# Mutating a nanobody against Pseudoduganella acylphosphatase

The target was an acylphosphatase from Pseudoduganella, a small enzyme of a family that hydrolyses acyl phosphates. The site comprised two helical stretches and their adjoining loops.

Target sequence: MAIRLIIEGTVQGVGFRHALATEATALGLDGWVCNRRDGTVEACLRGPQDQVEALAAWSRHGPPGARVTGLTRTVADDGEIAGNGFHIAATR

Starting nanobody: QVQLQESGGGLVQAGGSLRLSCAASGSISGANLVGWYRQAPGKQREFVAISLSGREIYAGSVKGRFTISRDNAKNTVYLQMNSLEPEDTAVYYCNVVISRQGYWGQGTQVTVSA

Modelled complex:
Amino acid sequence: MAIRLIIEGTVQGVGFRHALATEATALGLDGWVCNRRDGTVEACLRGPQDQVEALAAWSRHGPPGARVTGLTRTVADDGEIAGNGFHIAATR
Amino acid sequence: QVQLQESGGGLVQAGGSLRLSCAASGSISGANLVGWYRQAPGKQREFVAISLSGREIYAGSVKGRFTISRDNAKNTVYLQMNSLEPEDTAVYYCNVVISRQGYWGQGTQVTVSA
């Protein structure tokens, strides 16, 4: 299963990307997370459906200090995630 | 490699309470995710409650009524269900993720009568 998240709110500068990458790695998920220039955090997650859904649910809260005001979920193409592992990607 | 067994389901009247238990055959102290899911007849399995890195997250329909917990010394995960409604009727499944691997129990039936 592969999904894309756009996470809105006070979500940059609060350790969101690092926390999400840590959780994704612990769950054995592949993909990436980045800041966007519009102030959101974008992530693509690939893996077993229930672990992907668990991390998406976690992302509605994020790390301490984050304030999530919106989360948009869409289907992602497996080709948007190259290779195995989870990493923090460059700002888009 | 880890086997999970749910218990504590049954028939209860609306407004009642149940406590589900999920006993693991091995240690769950290293589990990154523990959770409860449910499936009503003819529906897809849905998330109910999860604990992920110390954060407890609930489906909106159960928030404030259900509480997930675990006892690592007993290798057991719990779901306390209060103020039960007929819409909570489902088979409840326990899930844990250990070393990137997900494990599931066989489920326990919860039936809430009006």
């Amino acid at each position: 299963m592969a999904i894309r998240l756009i996470i809105e709110g006070t979500v940059q500068g609060v350790g969101f990307r690092h926390a999400l990458a840590t959780e994704a790695t612990a769950l054995g998920l592949d993909g990436w997370v980045c800041n966007r220039r519009d102030g959101t955090v974008e992530a693509c997650l690939r893996g077993p459906q229930d672990q992907v859904e668990a991390l998406a649910a976690w992302s509605r809260h994020g790390p301490p200090g984050a304030r999530v005001t919106g989360l948009t979920r869409t289907v992602a193409d497996d080709g948007e995630i190259a290779g195995n592992g989870f990493h923090i990607a460059a700002t888009r | 490699q880890v086997q999970l067994q749910e218990s504590g389901g049954g028939l209860v009247q609306a407004g009642g309470s149940l406590r589900l238990s999920c006993a693991a055959s091995g240690s769950i102290s290293g589990a990154n995710l523990v959770g409860w899911y449910r499936q009503a007849p003819g529906k897809q399995r849905e998330f109910v409650a999860i604990s992920l890195s110390g954060r407890e997250i609930y489906a909106g329909s159960v928030k404030g009524r259900f509480t997930i917990s675990r006892d690592n010394a007993k290798n057991t995960v719990y779901l306390q269900m209060n103020s039960l409604e007929p819409e909570d009727t489902a088979v409840y499944y326990c899930n844990v993720v250990i070393s990137r691997q997900g494990y599931w129990g066989q489920g326990t039936q919860v039936t809430v009568s009006a």

One stretch ran from the target's Glu23 to Gly28, the other from Gln49 to Pro64. Nanobody residues are numbered sequentially, not by an antibody scheme, and CDR1 to CDR3 are its variable loops. All structures and outcomes here were computational predictions, and none was measured. Each mutant was compared with the parent sequence, meaning the best design up to that point.

## L33G

The binder's Leu33, in CDR1, lay against the target's Leu27 and Ala54. Its glycine mutant was far inferior by the score and was discarded. No reliable complex was predicted, plausibly because removing the side chain left a gap between nonpolar surfaces.

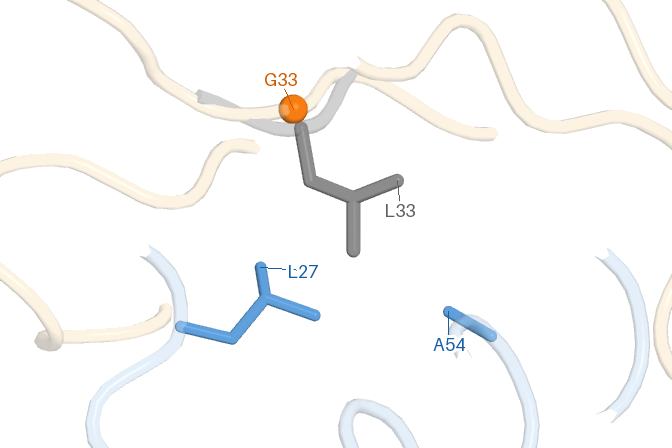
L33G is overlaid on the parent's pose near the target's Leu27 and Ala54, with the old side chain gray, the new residue orange and target residues blue. Only one of the repeated predictions is pictured each time, with dashes for its possible hydrogen bonds; a bond that most other predictions lack is treated as absent in the text.

## G102S

In CDR3, Gly102 only grazed the target's Gln51. Serine proved superior by the score, and this mutant became the parent sequence. Ser102 formed a hydrogen bond to Gln51, which probably outweighed the loss of contact between the binder's Leu33 and the target's Ala54.

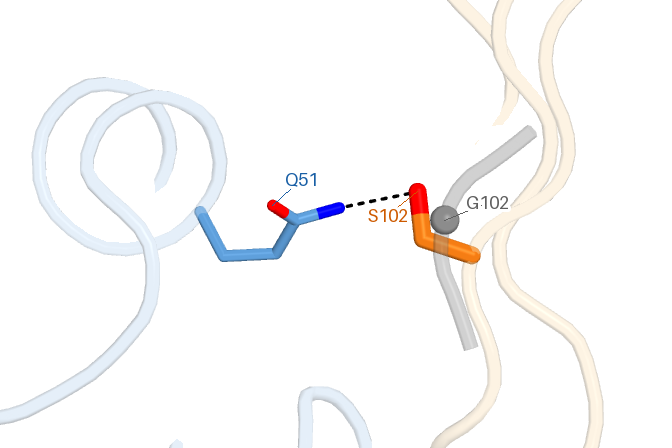
G102S is shown beside the target's Gln51.

## S53D

Ser53, in CDR2, touched and hydrogen-bonded to the target's Glu23. With aspartate there, the score was far inferior and the parent was kept. The mutant had no dependable pose. A larger side chain may have fitted badly, with its negative charge also repelling Glu23.

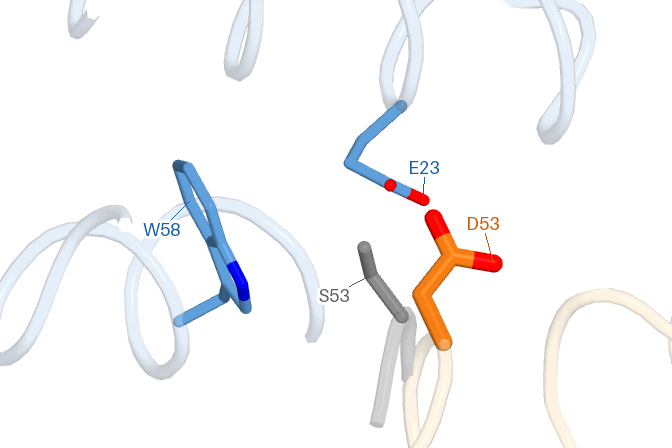
S53D is overlaid on the parent's pose near the target's Glu23 and Trp58.

## S102L

Leucine replaced the binder's Ser102, the hydrogen-bond partner of the target's Gln51. By the score, the mutant was far inferior. Leu102 rested against Gln51 but could not bond to its amide, suggesting that nonpolar bulk suited this polar spot poorly.

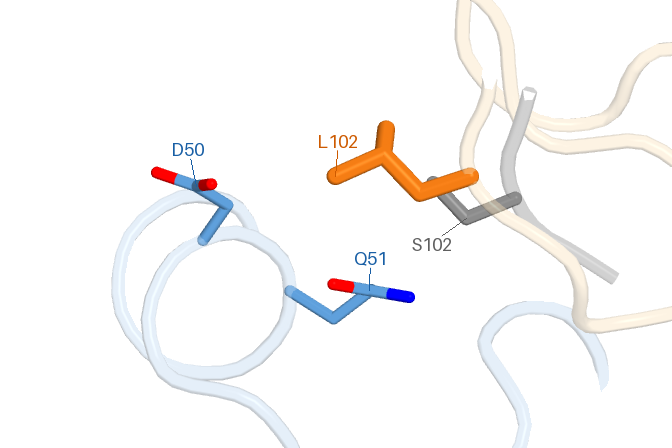
S102L is shown with the target's Asp50 and Gln51.

## R100T

Arg100, in CDR3, hydrogen-bonded to the backbone of the target's Thr25 and touched Gly28. The threonine mutant scored about level with the parent, so arginine stayed. Thr100 still met Gly28, and its backbone bonded to that of the target's Ala26, perhaps an even exchange.

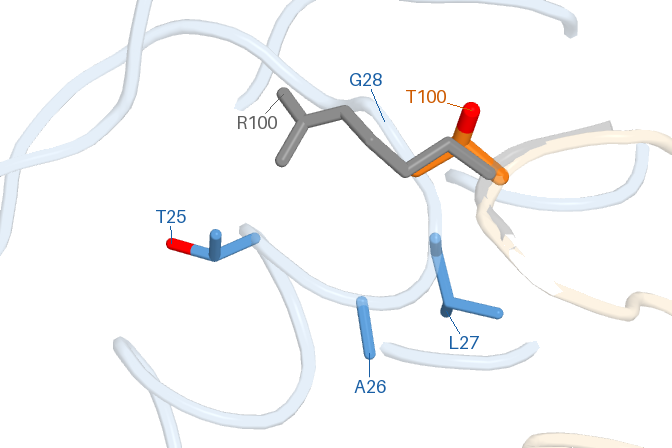
R100T is shown with the target's Thr25, Ala26, Leu27 and Gly28.

## S102N

The binder's Ser102, bonded to the target's Gln51, was changed to asparagine. The score was comparable, and serine was retained. Asn102 both bonded to and packed against Gln51, while the binder's Val97 lost touch with it. A polar amide apparently served as well as a hydroxyl.

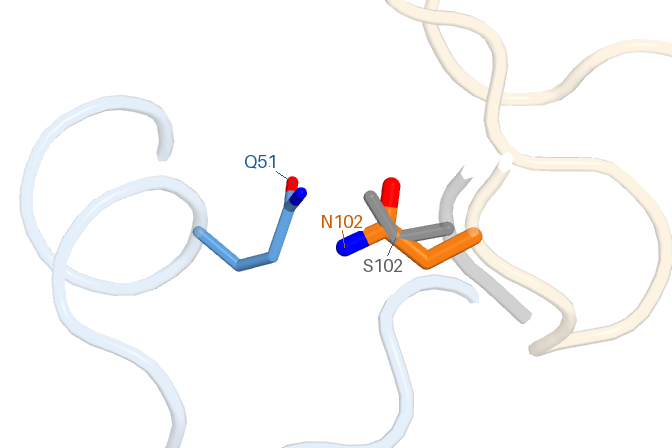
S102N is shown beside the target's Gln51.

## S53G

Glycine removed the side chain through which the binder's Ser53 bonded to the target's Glu23. This mutant was superior by the score and became the parent sequence, now carrying G102S and S53G. The Gly53 backbone hydrogen-bonded to the target's Trp58, and the binder's Leu52 gained contact with the target's Ala54. Without the side chain, CDR2 probably settled closer to the helix.

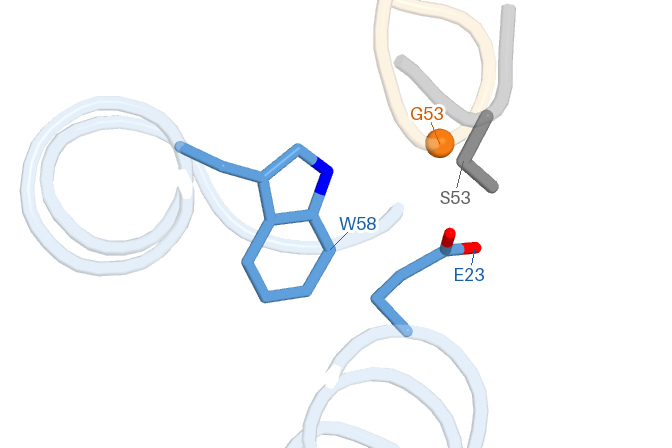
S53G is shown with the target's Glu23 and Trp58.

## R55N

Arg55, in CDR2, lay against the target's Trp58 and His61 and hydrogen-bonded to the backbone at Gly62 and Pro63. Asparagine gave an inferior score and was not adopted. It preserved the Trp58 and Gly62 contacts but lost the others, probably for lack of arginine's reach.

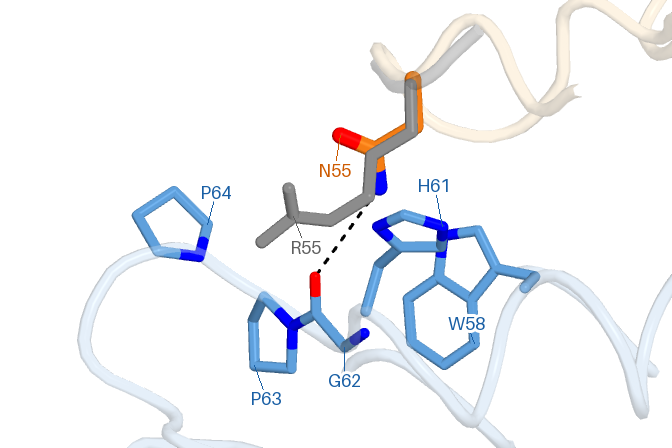
R55N is shown with the target's Trp58, His61, Gly62, Pro63 and Pro64.

## L52D

The binder's Leu52, in CDR2, nestled among the target's Leu27, Ala54, Leu55 and Trp58. Its aspartate mutant was far inferior by the score. No trustworthy pose emerged, consistent with the cost of stripping water from a carboxylate to place it in a hydrophobic patch.

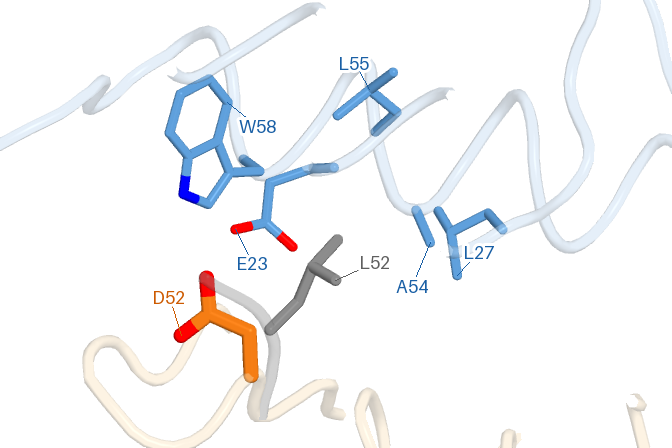
L52D is overlaid on the parent's pose near the target's Glu23, Leu27, Ala54, Leu55 and Trp58.

## G53L

Leucine replaced the binder's Gly53, whose backbone bonded to the target's Trp58. The score marked this mutant as inferior. Leu53 touched the target's Glu23 and Trp58, but the backbone bond disappeared and the binder's Leu52 lost the target's Leu27. The added bulk may have displaced the loop.

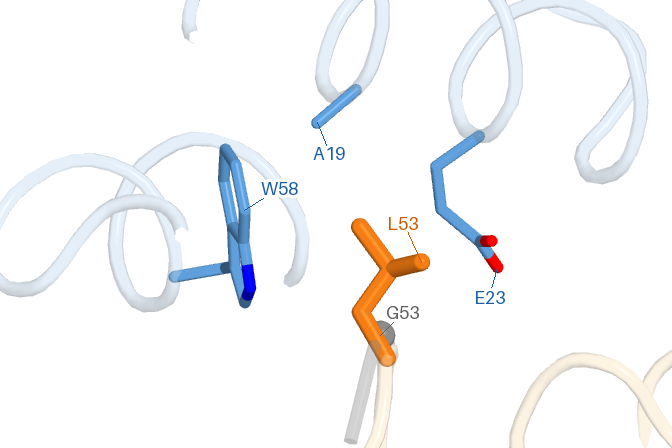
G53L is shown with the target's Ala19, Glu23 and Trp58.

## I57F

Ile57, in CDR2, contacted the target's Ala57, Trp58 and His61. Phenylalanine in its place was far inferior by the score. The ring touched the same residues, but the binder's Arg55 no longer lay against Trp58. Crowding is possible, although the contacts hardly explain so large a decline.

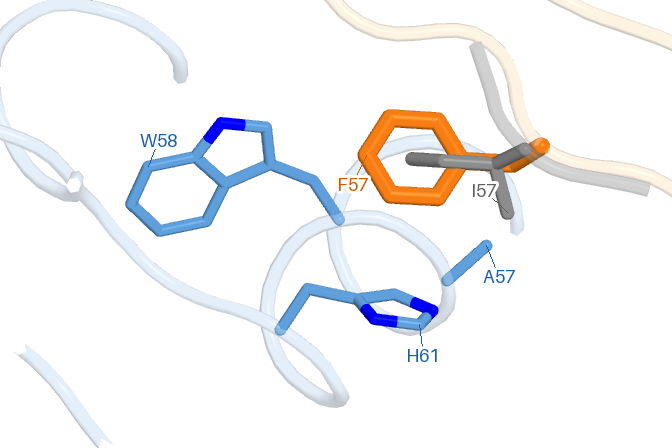
I57F is shown with the target's Ala57, Trp58 and His61.

## L33V

The binder's Leu33, now touching only the target's Leu27, was shortened to valine. The resulting score was far inferior. Val33 still reached Leu27, while the binder's Arg55 lost its packing against the target's Trp58. Together with L33G, this suggested that leucine's length and shape helped seat the nanobody.

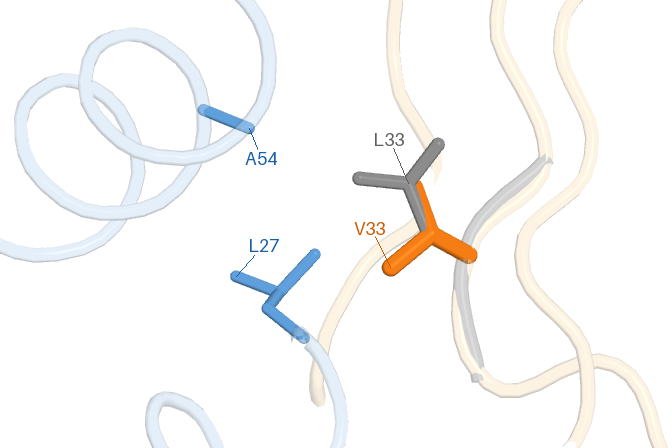
L33V is shown with the target's Leu27 and Ala54.

## R100K

In the current parent, the binder's Arg100 touched only the target's Gly28. Lysine left the score essentially unchanged and was not carried forward. Lys100 met the target's Thr25 as well as Gly28, while the binder's Ser102 lost its bond to the target's Gln51. These changes may have cancelled out.

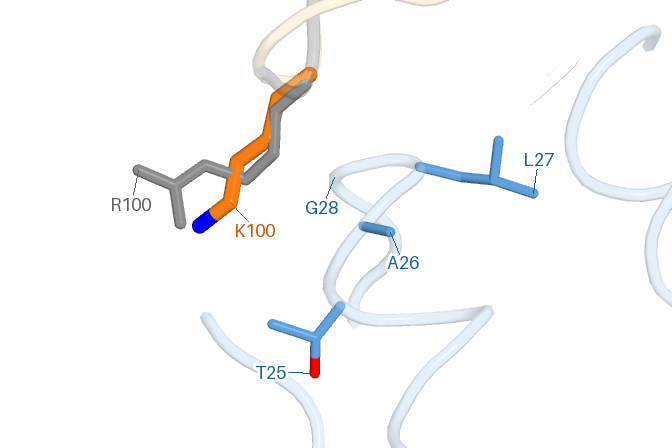
R100K is shown with the target's Thr25, Ala26, Leu27 and Gly28.

## N95R

Asn95, at the base of CDR3, scarcely reached the target's Gln51. The arginine mutant was inferior by the score. Arg95 packed against the target's Asp50 and Gln51 and bonded to the latter, and the binder's Arg55 gained a bond to the target's His61 backbone. However, the binder's Tyr37 lost its bond to the Asp50 backbone, Val97 its packing against Gln51, and Ser102 its bond to Gln51. The newcomer seemed to crowd out established partners.

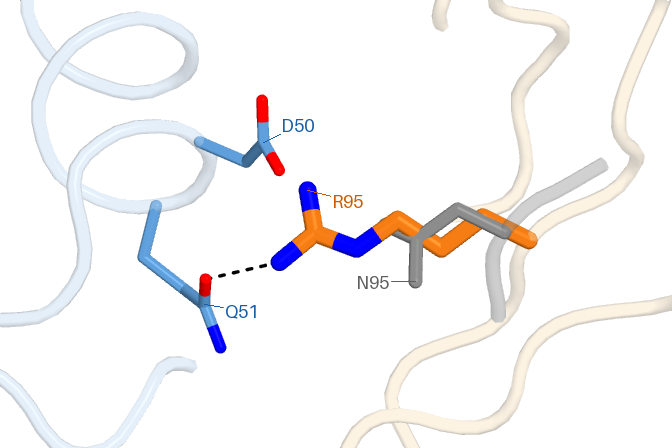
N95R is shown with the target's Asp50 and Gln51.

## R100L

The binder's Arg100, resting against the target's Gly28, was mutated to leucine. By the score, this was inferior to the parent sequence. Leu100 touched the target's Ala26 instead. Since threonine and lysine both kept the Gly28 contact, either that contact or a polar side chain probably mattered here.

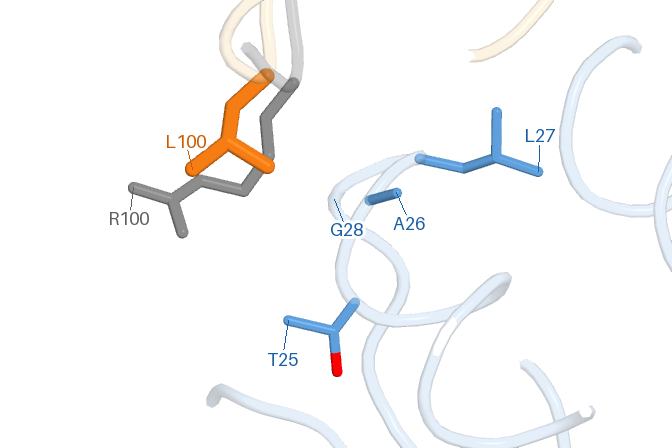
R100L is shown with the target's Thr25, Ala26, Leu27 and Gly28.

## S102Q

Glutamine replaced the binder's Ser102, which bonded to the target's Gln51. The mutant was neither clearly superior nor inferior, so serine remained. Gln102 kept the bond and packed against the target's Pro48 and Gln51. Polarity appeared to count for more than length.

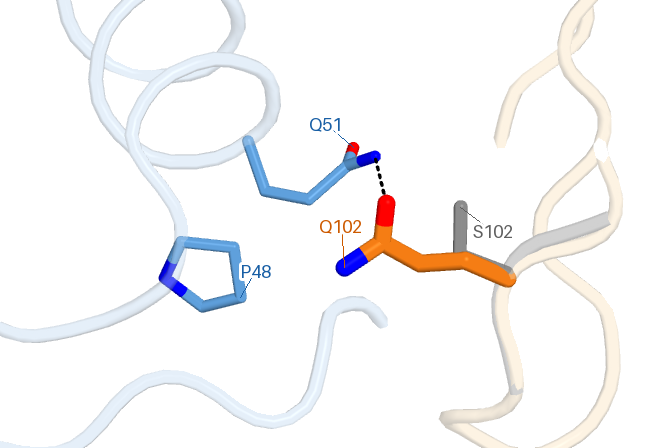
S102Q is shown with the target's Pro48 and Gln51.

## G53R

The binder's Gly53, with its backbone bond to the target's Trp58, was changed to arginine. The score was far inferior. Arg53 formed a salt bridge with the target's Glu23 and touched Ala26, and the binder's Asn32 and Arg100 gained bonds to the target's backbone at Ala26 and Gly28, respectively. Yet the Trp58 bond vanished, and the binder's Leu52, Arg55 and Ile57 lost the target's Ala54, Trp58 and His61, respectively. Accommodating arginine apparently pulled CDR2 away from that helix.

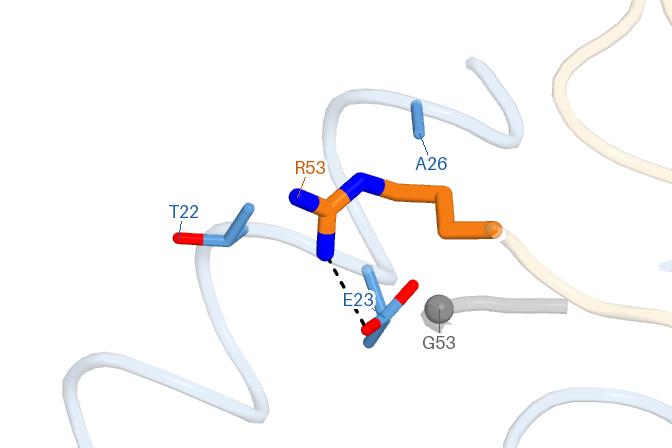
G53R is shown near the target's Thr22, Glu23 and Ala26, with the parent overlaid on the mutant's pose.

## The design carrying G102S and S53G

The best design combined G102S and S53G. It was far superior to the starting nanobody by the score, and its interface was predicted with confidence.

Final nanobody: QVQLQESGGGLVQAGGSLRLSCAASGSISGANLVGWYRQAPGKQREFVAISLGGREIYAGSVKGRFTISRDNAKNTVYLQMNSLEPEDTAVYYCNVVISRQSYWGQGTQVTVSA

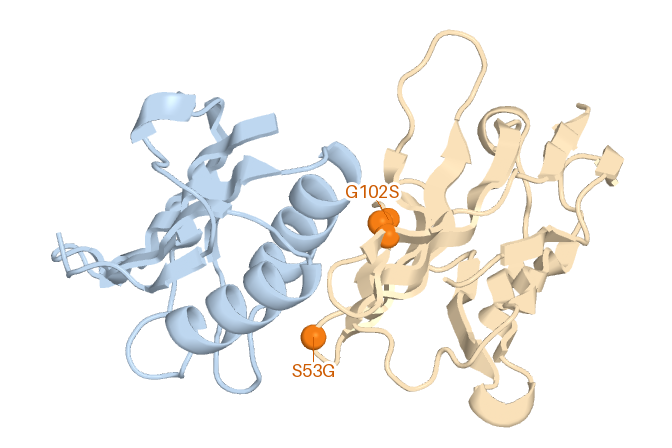
The final complex is shown with the target pale blue, the binder pale orange and the side chains that differ from the start as orange spheres.

## What the predictions favored

The predictions favored close nonpolar packing around the target's Leu27, Ala54, Leu55 and Trp58, supplied by the binder's Leu33 and Leu52, with Ile57 alongside. Arginine at binder position 55 usefully reached the target's backbone at Gly62 and Pro63. Glycine was preferred at binder position 53, where every side chain tried did worse, even one forming a salt bridge.

Near the target's Gln51, binder position 102 did best with a polar hydrogen-bonding residue: serine, asparagine or glutamine. Binder position 100 accepted arginine, lysine or threonine. The framework's Tyr37, Arg45 and Trp104 surrounded the target's Asp50, with Arg45 forming a salt bridge, but these residues were never varied.

The changes to avoid in the binder, by these predictions, were a smaller residue at 33 or 55, a buried charge at 52, phenylalanine at 57, arginine at 95, and leucine at 100 or 102. New contacts were generally a poor bargain when they disturbed the existing fit.